A lone tryptophan stands out in the helical site considered here, among leucines, arginines and glutamates. The target was a bacterial transcriptional activator domain-containing protein from Acidobacteriota, and the binder was a nanobody. Nothing was tested at the bench: the structures and all changes in binding were computed.

Target: MVAAILRQVVGRESESQADNALVSAFRSQIVRALGEGRWRFADHFCDKLLAEEPRNLEAWLLKGHLAWRHFHDTQAALNCFQRVVILGGFESSNEYVARARNSLAQLLEQLS

Starting nanobody: EVQLVESGGGLVQAGGSLRLSCVASGITNDIYVTAWYRQPPGNERDWVATILIGGAEDADSVKGRFTVSRDNAKNTLYLQMNSLEPEDTATYYCWDWEDAIWGQGTLVTVSS

Backbone model:
């Protein structure tokens, strides 16, 4: 049992290193696009990052804020913030999850 | 209404240090994603540094010399600038990309 687990972990490391480098490059593009006010470019690079790392909480949280504040698409924002909570665990102390819960609460209050 | 106010700029000799502050007021959340930019005289506004939940990212031109930090209890973003050079002369702005708001800027002049 232990030996089988160790063998699977070793196989994943080399693929993970390549994905991390690509994810880091996309994250830098997101930061630059946000700084230049290019909201659609920032959203585009979030999508590229998520294609490589679908569970990336930061990218989902950023997409939620873009949809909410810049695209004025409340449903897309709700979906993104809910994705952060689902992926990170709804009772998690993770800061990304905590901020997504706060954003969800604000959005739901606005809708009521 | 959200407002950002920068302070701490001034005249400093090359090799010196300054600490800039950006105080946010009227925000509905704690400061989440904030950044520093600078506009050298006669040039475009350039990205300096961003602080996200996952850590800070700096532009290559300031790497190792500038440190961005955040104090959420005071809704304040800081930029610690060390080893200043004449090419760091610029008006420095903080920016809240969630609300797409710029501060009014604080001038930093570095003399040789």
């Amino acid at each position: 049992m232990v030996a089988a687990i160790l063998r699977q972990v070793v196989g994943r490391e080399s693929e993970s290193q390549a994905d991390n480098a690509l994810v880091s490059a996309f994250r830098s593009q997101i930061v630059r696009a946000l700084g230049e006010g290019r909201w659609r470019f920032a959203d585009h690079f979030c999508d590229k990052l998520l294609a490589e790392e679908p569970r990336n909480l930061e990218a989902w949280l950023l997409k939620g804020h873009l949809a909410w504040r810049h695209f004025h698409d409340t449903q897309a924002a709700l979906n993104c913030f809910q994705r952060v909570v689902i992926l990170g665990g709804f009772e998690s102390s993770n800061e990304y999850v905590a901020r997504a819960r706060n954003s969800l609460a604000q959005l739901l209050e606005q809708l009521s | 209404e959200v407002q950002l106010v920068e302070s701490g700029g001034g005249l400093v000799q090359a090799g010196g240090s300054l600490r800039l502050s950006c105080v946010a007021s009227g925000i509905t959340n704690d400061i989440y994603v904030t950044a520093w930019y600078r506009q050298p005289p006669g040039n475009e506004r350039d990205w300096v540094a961003t602080i996200l939940i996952g850590g800070a990212e700096d532009a290559d031109s300031v790497k190792g010399r500038f440190t961005v930090s955040r104090d959420n209890a005071k809704n304040t973003l800081y930029l610690q600038m060390n080893s200043l050079e004449p090419e760091d002369t610029a008006t420095y702005y903080c920016w809240d990309w969630e609300d797409a708001i710029w501060g009014q800027g604080t001038l930093v002049t570095v003399s040789s």

Numbering is sequential along each chain, with no antibody scheme, and all mutations are in the binder. That tryptophan, target Trp39, initially lay against binder Trp95 and Trp97 of CDR3. Each variant was compared with the parent sequence, meaning the best design up to that point.

## Variant 1: I31L

Binder Ile31, in CDR1, hydrogen-bonded to target Arg99 through its backbone. With I31L, predicted binding was unchanged, and the parent sequence stayed. Leucine only grazed Arg99, so that bond seemed to contribute little.

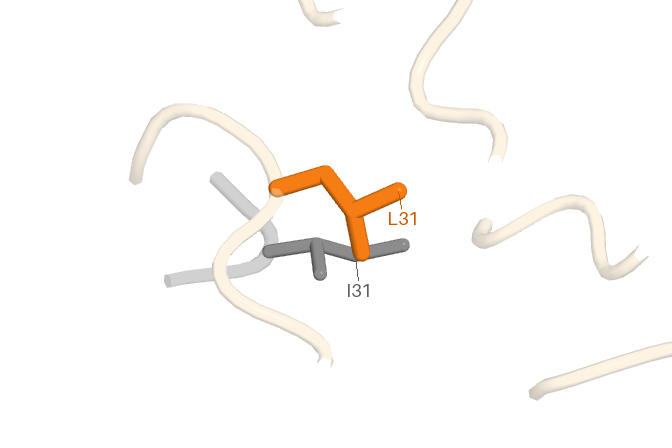
The I31L site, with no target residue near enough to draw; close-ups show old side chains in gray, new ones in orange and target residues in blue. In every panel, a dashed line is a polar contact in that particular model; only those that persist from model to model count as bonds in the text.

## Variant 2: D30Q

Binder Asp30, also in CDR1, hardly reached target Arg99. D30Q was predicted to be tolerated but was not kept. Glutamine was equally peripheral, suggesting that the negative charge had done little.

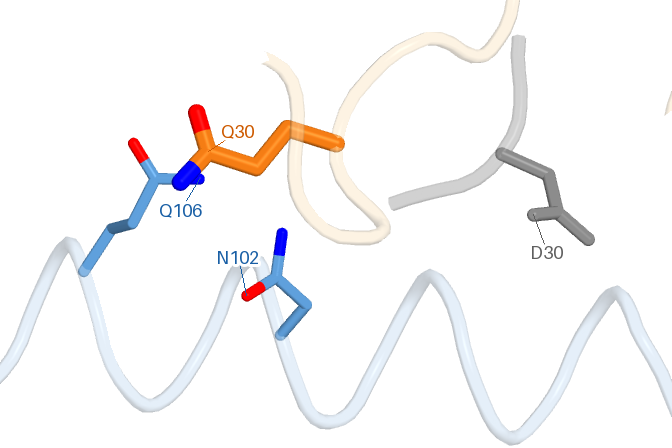
D30Q near target Asn102 and Gln106, with the old binder overlaid on the new pose.

## Variant 3: Y32W

In CDR1, binder Tyr32 rested against target Leu61, His65 and Arg99. Y32W was predicted to strengthen binding and entered the parent sequence.

Tryptophan kept those partners and added target Glu58 and Leu62, probably because its larger ring filled this partly hydrophobic patch more fully. Binder Ile53 also gained backbone hydrogen bonds to target Arg27 and Glu58, while binder Tyr37 lost its bond to the backbone of target Gly35.

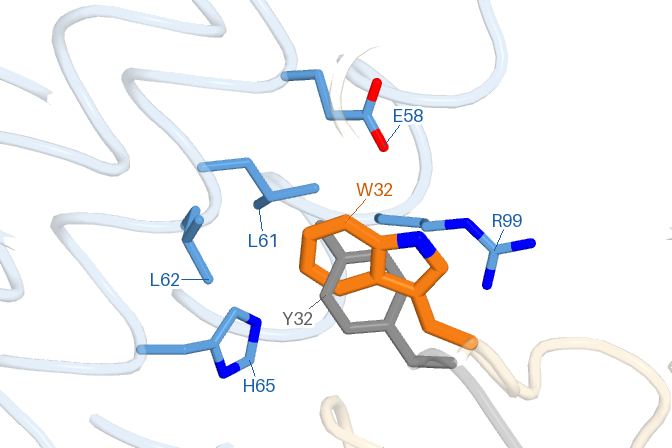
Y32W with target Glu58, Leu61, Leu62, His65 and Arg99.

## Variant 4: D30P+I31L+L52M

Binder Asp30 skimmed target Arg99, and Ile31 made its backbone bond to it. In CDR2, Leu52 lay loosely near target Arg27, Val31, Leu34, Glu58 and Leu62. The triple mutant was predicted to bind better and became the parent sequence.

Pro30 took over the backbone bond to Arg99 and met target Glu95, while Met52 settled against Arg27, Val31, Glu58 and Leu62. Binder Tyr37 regained its bond, though Ile53 lost both of its own. I31L had been neutral alone, which pointed toward the other two mutations without separating them.

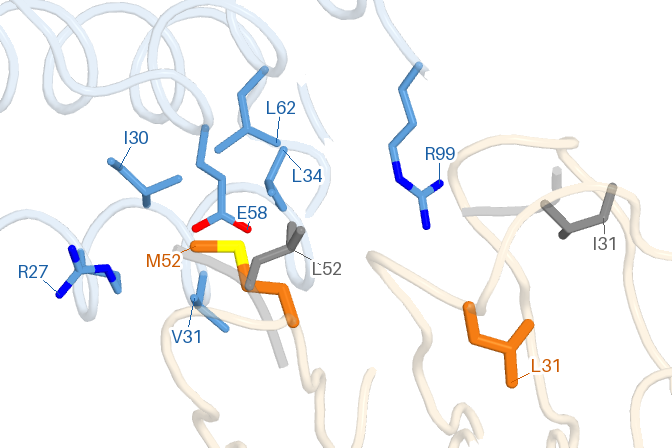
L52M and I31L with target residues including Arg27, Val31, Glu58, Leu62 and Arg99.

## Variant 5: M52I

Binder Met52 touched target Arg27, Val31, Glu58 and Leu62. Predicted binding was greatly improved by M52I, which was carried forward.

Isoleucine contacted only Val31 and Glu58, and neighboring Ile53 recovered its backbone bond to Glu58. The contacts alone hardly explained so large a gain. A stiffer, beta-branched side chain may have steadied CDR2.

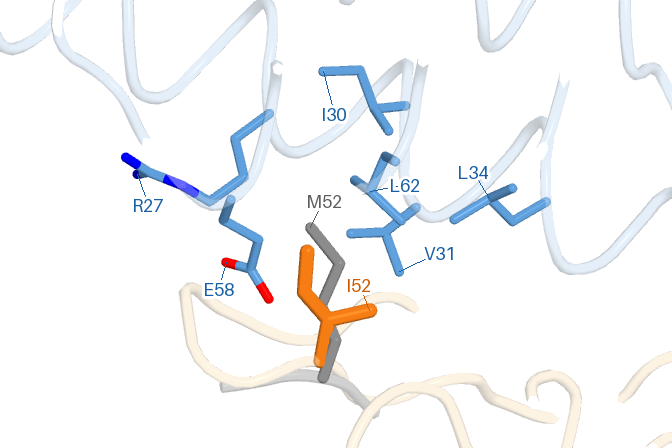
M52I with target Arg27, Ile30, Val31, Leu34, Glu58 and Leu62.

## Variant 6: W32Y

By now binder Trp32 hydrogen-bonded to target Glu58, besides lying against Leu61, Leu62, His65 and Arg99. The W32Y reversion was expected to be a much weaker binder, so tryptophan stayed.

Tyrosine lost both Glu58 and His65. Together with variant 3, this suggested that the indole suited the patch through its broad surface and its NH donor.

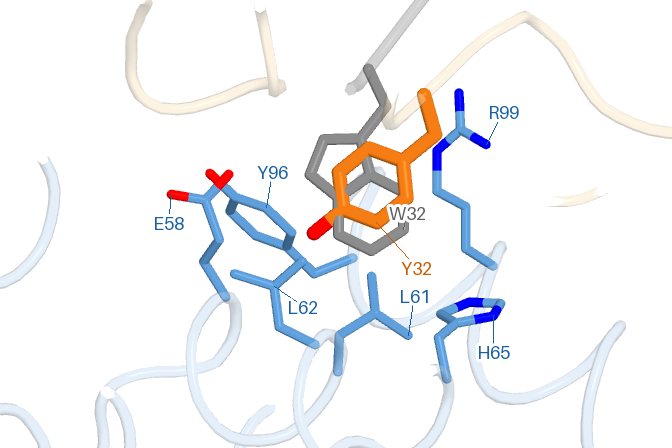
W32Y with target Glu58, Leu61, Leu62, His65, Tyr96 and Arg99.

## Variant 7: W32N+V33F+I52Y+I53S

Binder Trp32 filled its patch, and Val33 was at the fringe of target Leu34 and Leu62. Ile52 touched target Val31 and Glu58, while Ile53 bonded to Glu58 and leaned on target Tyr96. This set was predicted to be severely damaging and was discarded.

Asn32 made only glancing contacts. Phe33 reached Val31, Leu34, Glu58 and Leu62, Tyr52 met target Arg27 and Val31, and Ser53 hydrogen-bonded to Glu58 and Tyr96. These gains apparently could not replace the indole, although no mutation was isolated.

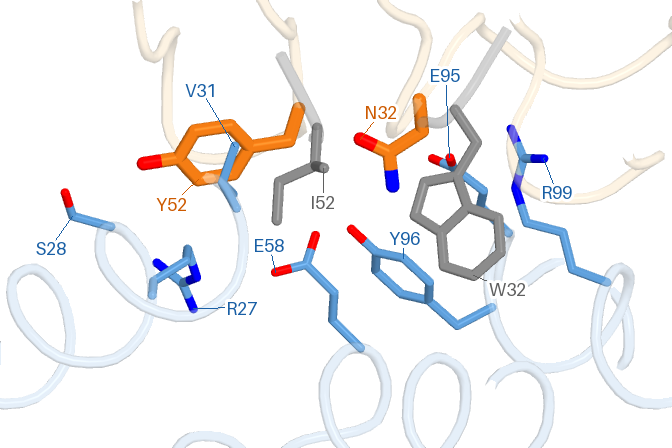
W32N and I52Y with target residues including Arg27, Val31, Glu58, Tyr96 and Arg99.

## Variant 8: I52L+I53V+D58E

Binder Ile52 and Ile53 both engaged target Glu58, and the backbone of binder Asp58 bonded to target Arg32. The variant was predicted to bind worse, leaving the parent sequence in place.

Leu52 kept only target Val31, and the new residues at 53 and 58 made faint contacts. Backbone bonds from binder positions 53 and 54 to target Glu58 disappeared, so a loosened CDR2 was a plausible cause.

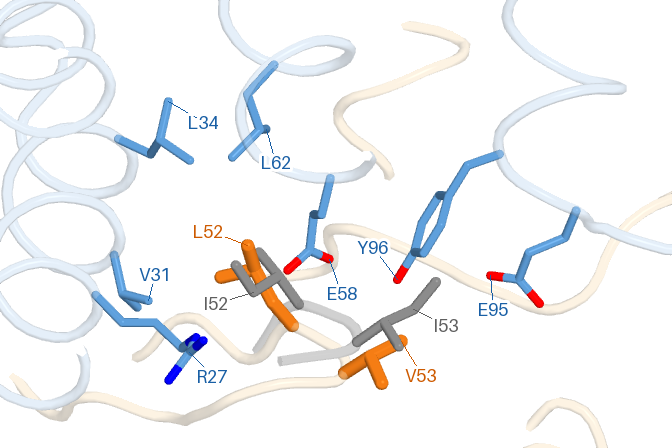
I52L and I53V with target residues including Val31, Glu58, Glu95 and Tyr96.

## Variant 9: T50A+I53L+E57D+D58G

In CDR2, binder Thr50 touched target Val31, Ile53 engaged target Glu58 and Tyr96, and Asp58 bonded to target Arg32. Binder Glu57 hydrogen-bonded to target Ser28 and formed a salt bridge with Arg32. Predicted binding was sharply reduced, and the set was dropped.

Ala50 still touched Val31, and Leu53 found new partners, including target Ile30 and Leu49. However, the shorter Asp57 bonded to target Ser24 instead, and Gly58 had no lasting contact. Losing both links to Arg32 probably contributed.

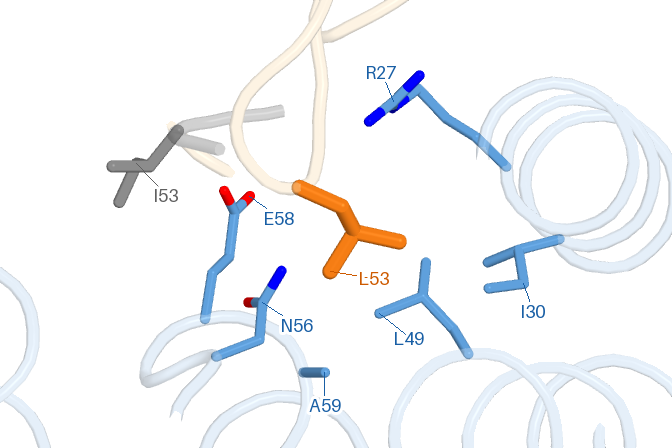
I53L with target Arg27, Ile30, Leu49, Asn56, Glu58 and Ala59, with the old binder overlaid on the new pose.

## Variant 10: D99H

Binder Asp99, in CDR3, had no persistent partner on the target. D99H left predicted binding about the same and was not adopted. Histidine found no partner either, as expected of a position outside the interface.

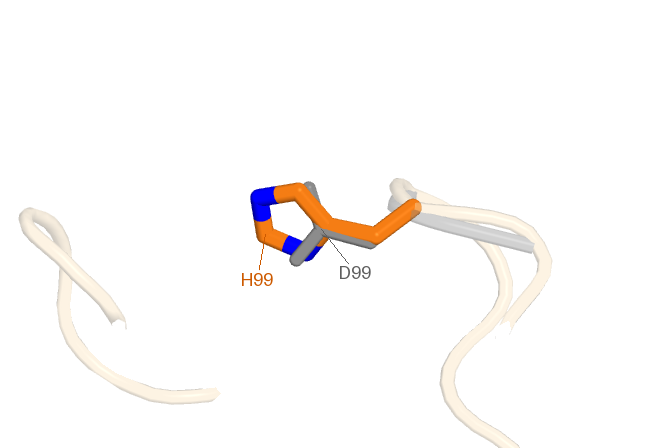
The D99H site, with no target residue near enough to draw.

## Variant 11: T50I+I53P+D58Y+W97M

Binder Thr50 touched target Val31, while Ile53 and Asp58 made backbone bonds to target Glu58 and Arg32, respectively. In CDR3, Trp97 spanned target Leu34, Trp39, Leu62, His65, Leu66 and His70. The combination was predicted to be advantageous and became the parent sequence.

Ile50 extended from Val31 to Leu34 and target Gly35, Pro53 bonded through its backbone to target Arg27, and Tyr58 preserved the Arg32 bond. Met97 covered only Leu34, Leu62 and His65, but binder Trp95, Glu98 and Ala100 gained contacts with target Trp39, Arg99 and Arg69, respectively. Better hydrophobic coverage at 50 and a resettled CDR3 may both have helped.

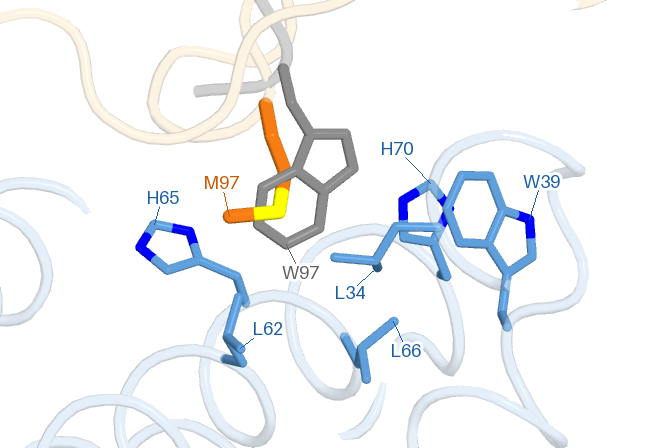
W97M with target Leu34, Trp39, Leu62, His65, Leu66 and His70.

## Variant 12: I52T+G54T+E57P+E98Y

Binder Ile52 rested on target Arg27 and Val31, and Gly54 just brushed Arg27. Binder Glu57 and Glu98 formed salt bridges with target Arg32 and Arg99, respectively. These mutations were predicted to weaken binding drastically and were rejected.

No reliable binding geometry emerged, so new contacts could not be assigned. Removing two salt bridges was one possible cause, and backbone strain from adding proline and replacing glycine was another.

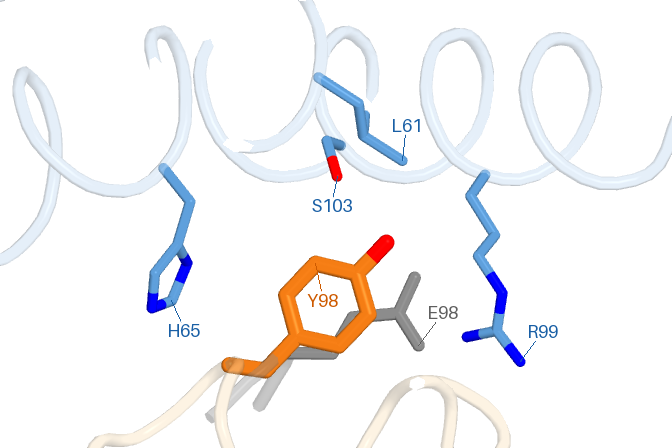
E98Y with target Leu61, His65, Arg99 and Ser103.

## Variant 13: I52T+M97F+A100E

Binder Ile52 touched target Arg27 and Val31, Met97 covered target Leu34, Leu62 and His65, and Ala100 met target Arg69. The variant was expected to be neither a stronger nor a weaker binder, so the parent sequence stood.

Phe97 added target Leu66 and Glu100 hydrogen-bonded to target His70, while Thr52 kept only Val31. Gains and losses may have cancelled. Threonine is beta-branched like isoleucine, and its tolerance here suggested that I52T alone did not explain variant 12.

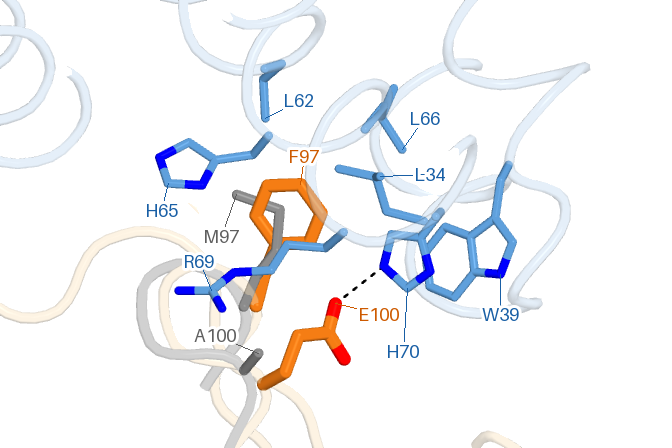
M97F and A100E with target residues including Leu34, Leu62, His65, Leu66, Arg69 and His70.

## Variant 14: P30G

Binder Pro30 hydrogen-bonded to target Arg99 through its backbone. P30G was predicted to make no real difference and was not retained. Glycine kept the bond, and binder Asn29 and Leu31 added their own, suggesting that this contact needed no particular side chain.

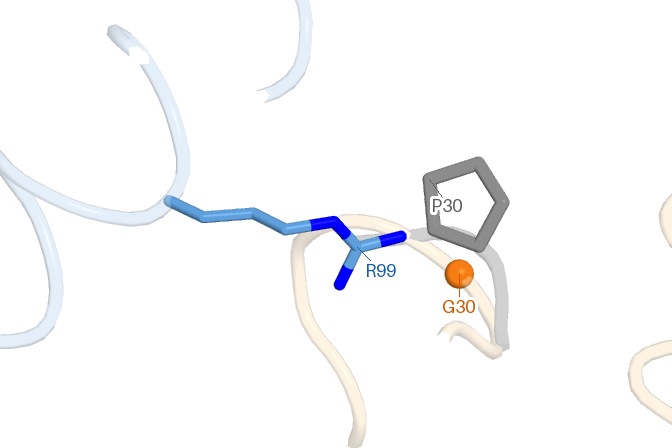
P30G beside target Arg99.

## Variant 15: I50V

Binder Ile50 lay across target Val31, Leu34 and Gly35. With I50V the nanobody was predicted to bind worse, so isoleucine remained. Valine, one carbon shorter, no longer reached Leu34. This single mutation supported the idea that hydrophobic reach at 50 had helped variant 11.

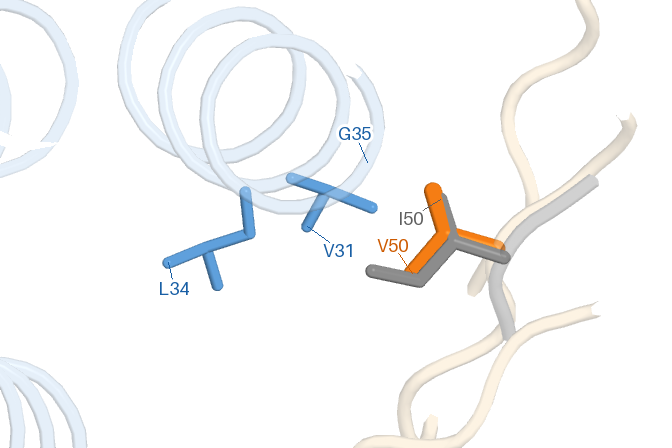
I50V with target Val31, Leu34 and Gly35.

## Variant 16: N29S+I50N+P53G+E57D

Binder Asn29 touched target Arg99, and Ile50 covered target Val31, Leu34 and Gly35. Pro53 bonded to target Arg27, and Glu57 paired with target Arg32. Predicted binding was heavily reduced, and the parent sequence was kept.

Ser29 drew away from Arg99, Asn50 retained only Val31, and Gly53 bonded to target Glu58 instead. Asp57 turned to target Ser28, and binder Tyr58 also lost its Arg32 bond. Poorer packing at 50 and the release of Arg32 echoed variants 15 and 9, and both probably mattered.

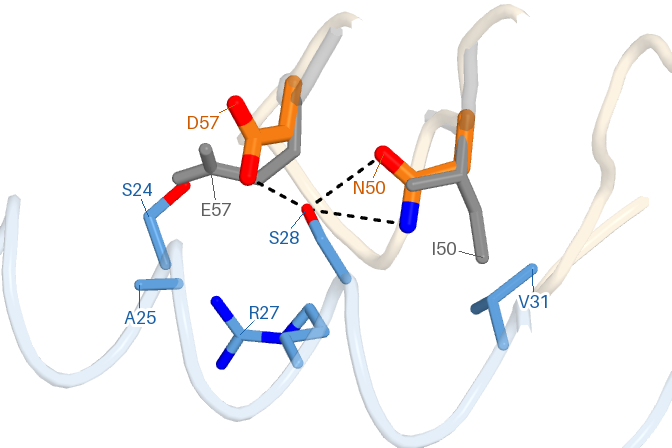
I50N and E57D with target Ser24, Ala25, Arg27, Ser28 and Val31, with the old binder overlaid on the new pose.

## What the predictions favored

The best design was variant 11, carrying D30P+I31L+Y32W+T50I+L52I+I53P+D58Y+W97M relative to the start. It was predicted to bind far better than the starting nanobody, with a confidently modelled interface.

Final nanobody: EVQLVESGGGLVQAGGSLRLSCVASGITNPLWVTAWYRQPPGNERDWVAIIIPGGAEYADSVKGRFTVSRDNAKNTLYLQMNSLEPEDTATYYCWDMEDAIWGQGTLVTVSS

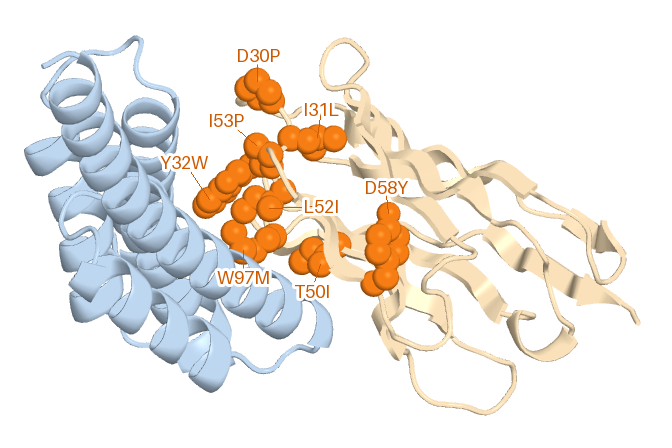
The final complex, with the target in pale blue, the binder in pale orange and side chains that differ from the start as orange spheres.

Single mutations gave the clearest evidence. The predictions favored tryptophan at binder position 32, against target Leu61, Leu62, His65 and Arg99 and bonded to Glu58. They also favored isoleucine at 50, long enough to reach target Leu34, and isoleucine at 52 beside target Val31.

Evidence from combinations was less direct. It favored glutamates at binder 57 and 98 to pair with target Arg32 and Arg99, and a hydrophobic residue at 97, where methionine or phenylalanine served. Binder Trp95, against target Trp39, was never varied. Binder positions 30, 31 and 99 tolerated the single substitutions tried.

The predictions argued against a smaller side chain at binder 32 or 50 and against returning to methionine at 52. They also disfavored giving up the salt bridge to target Arg32: every variant that replaced binder Glu57, even with aspartate, was predicted to bind far worse, though always alongside other mutations.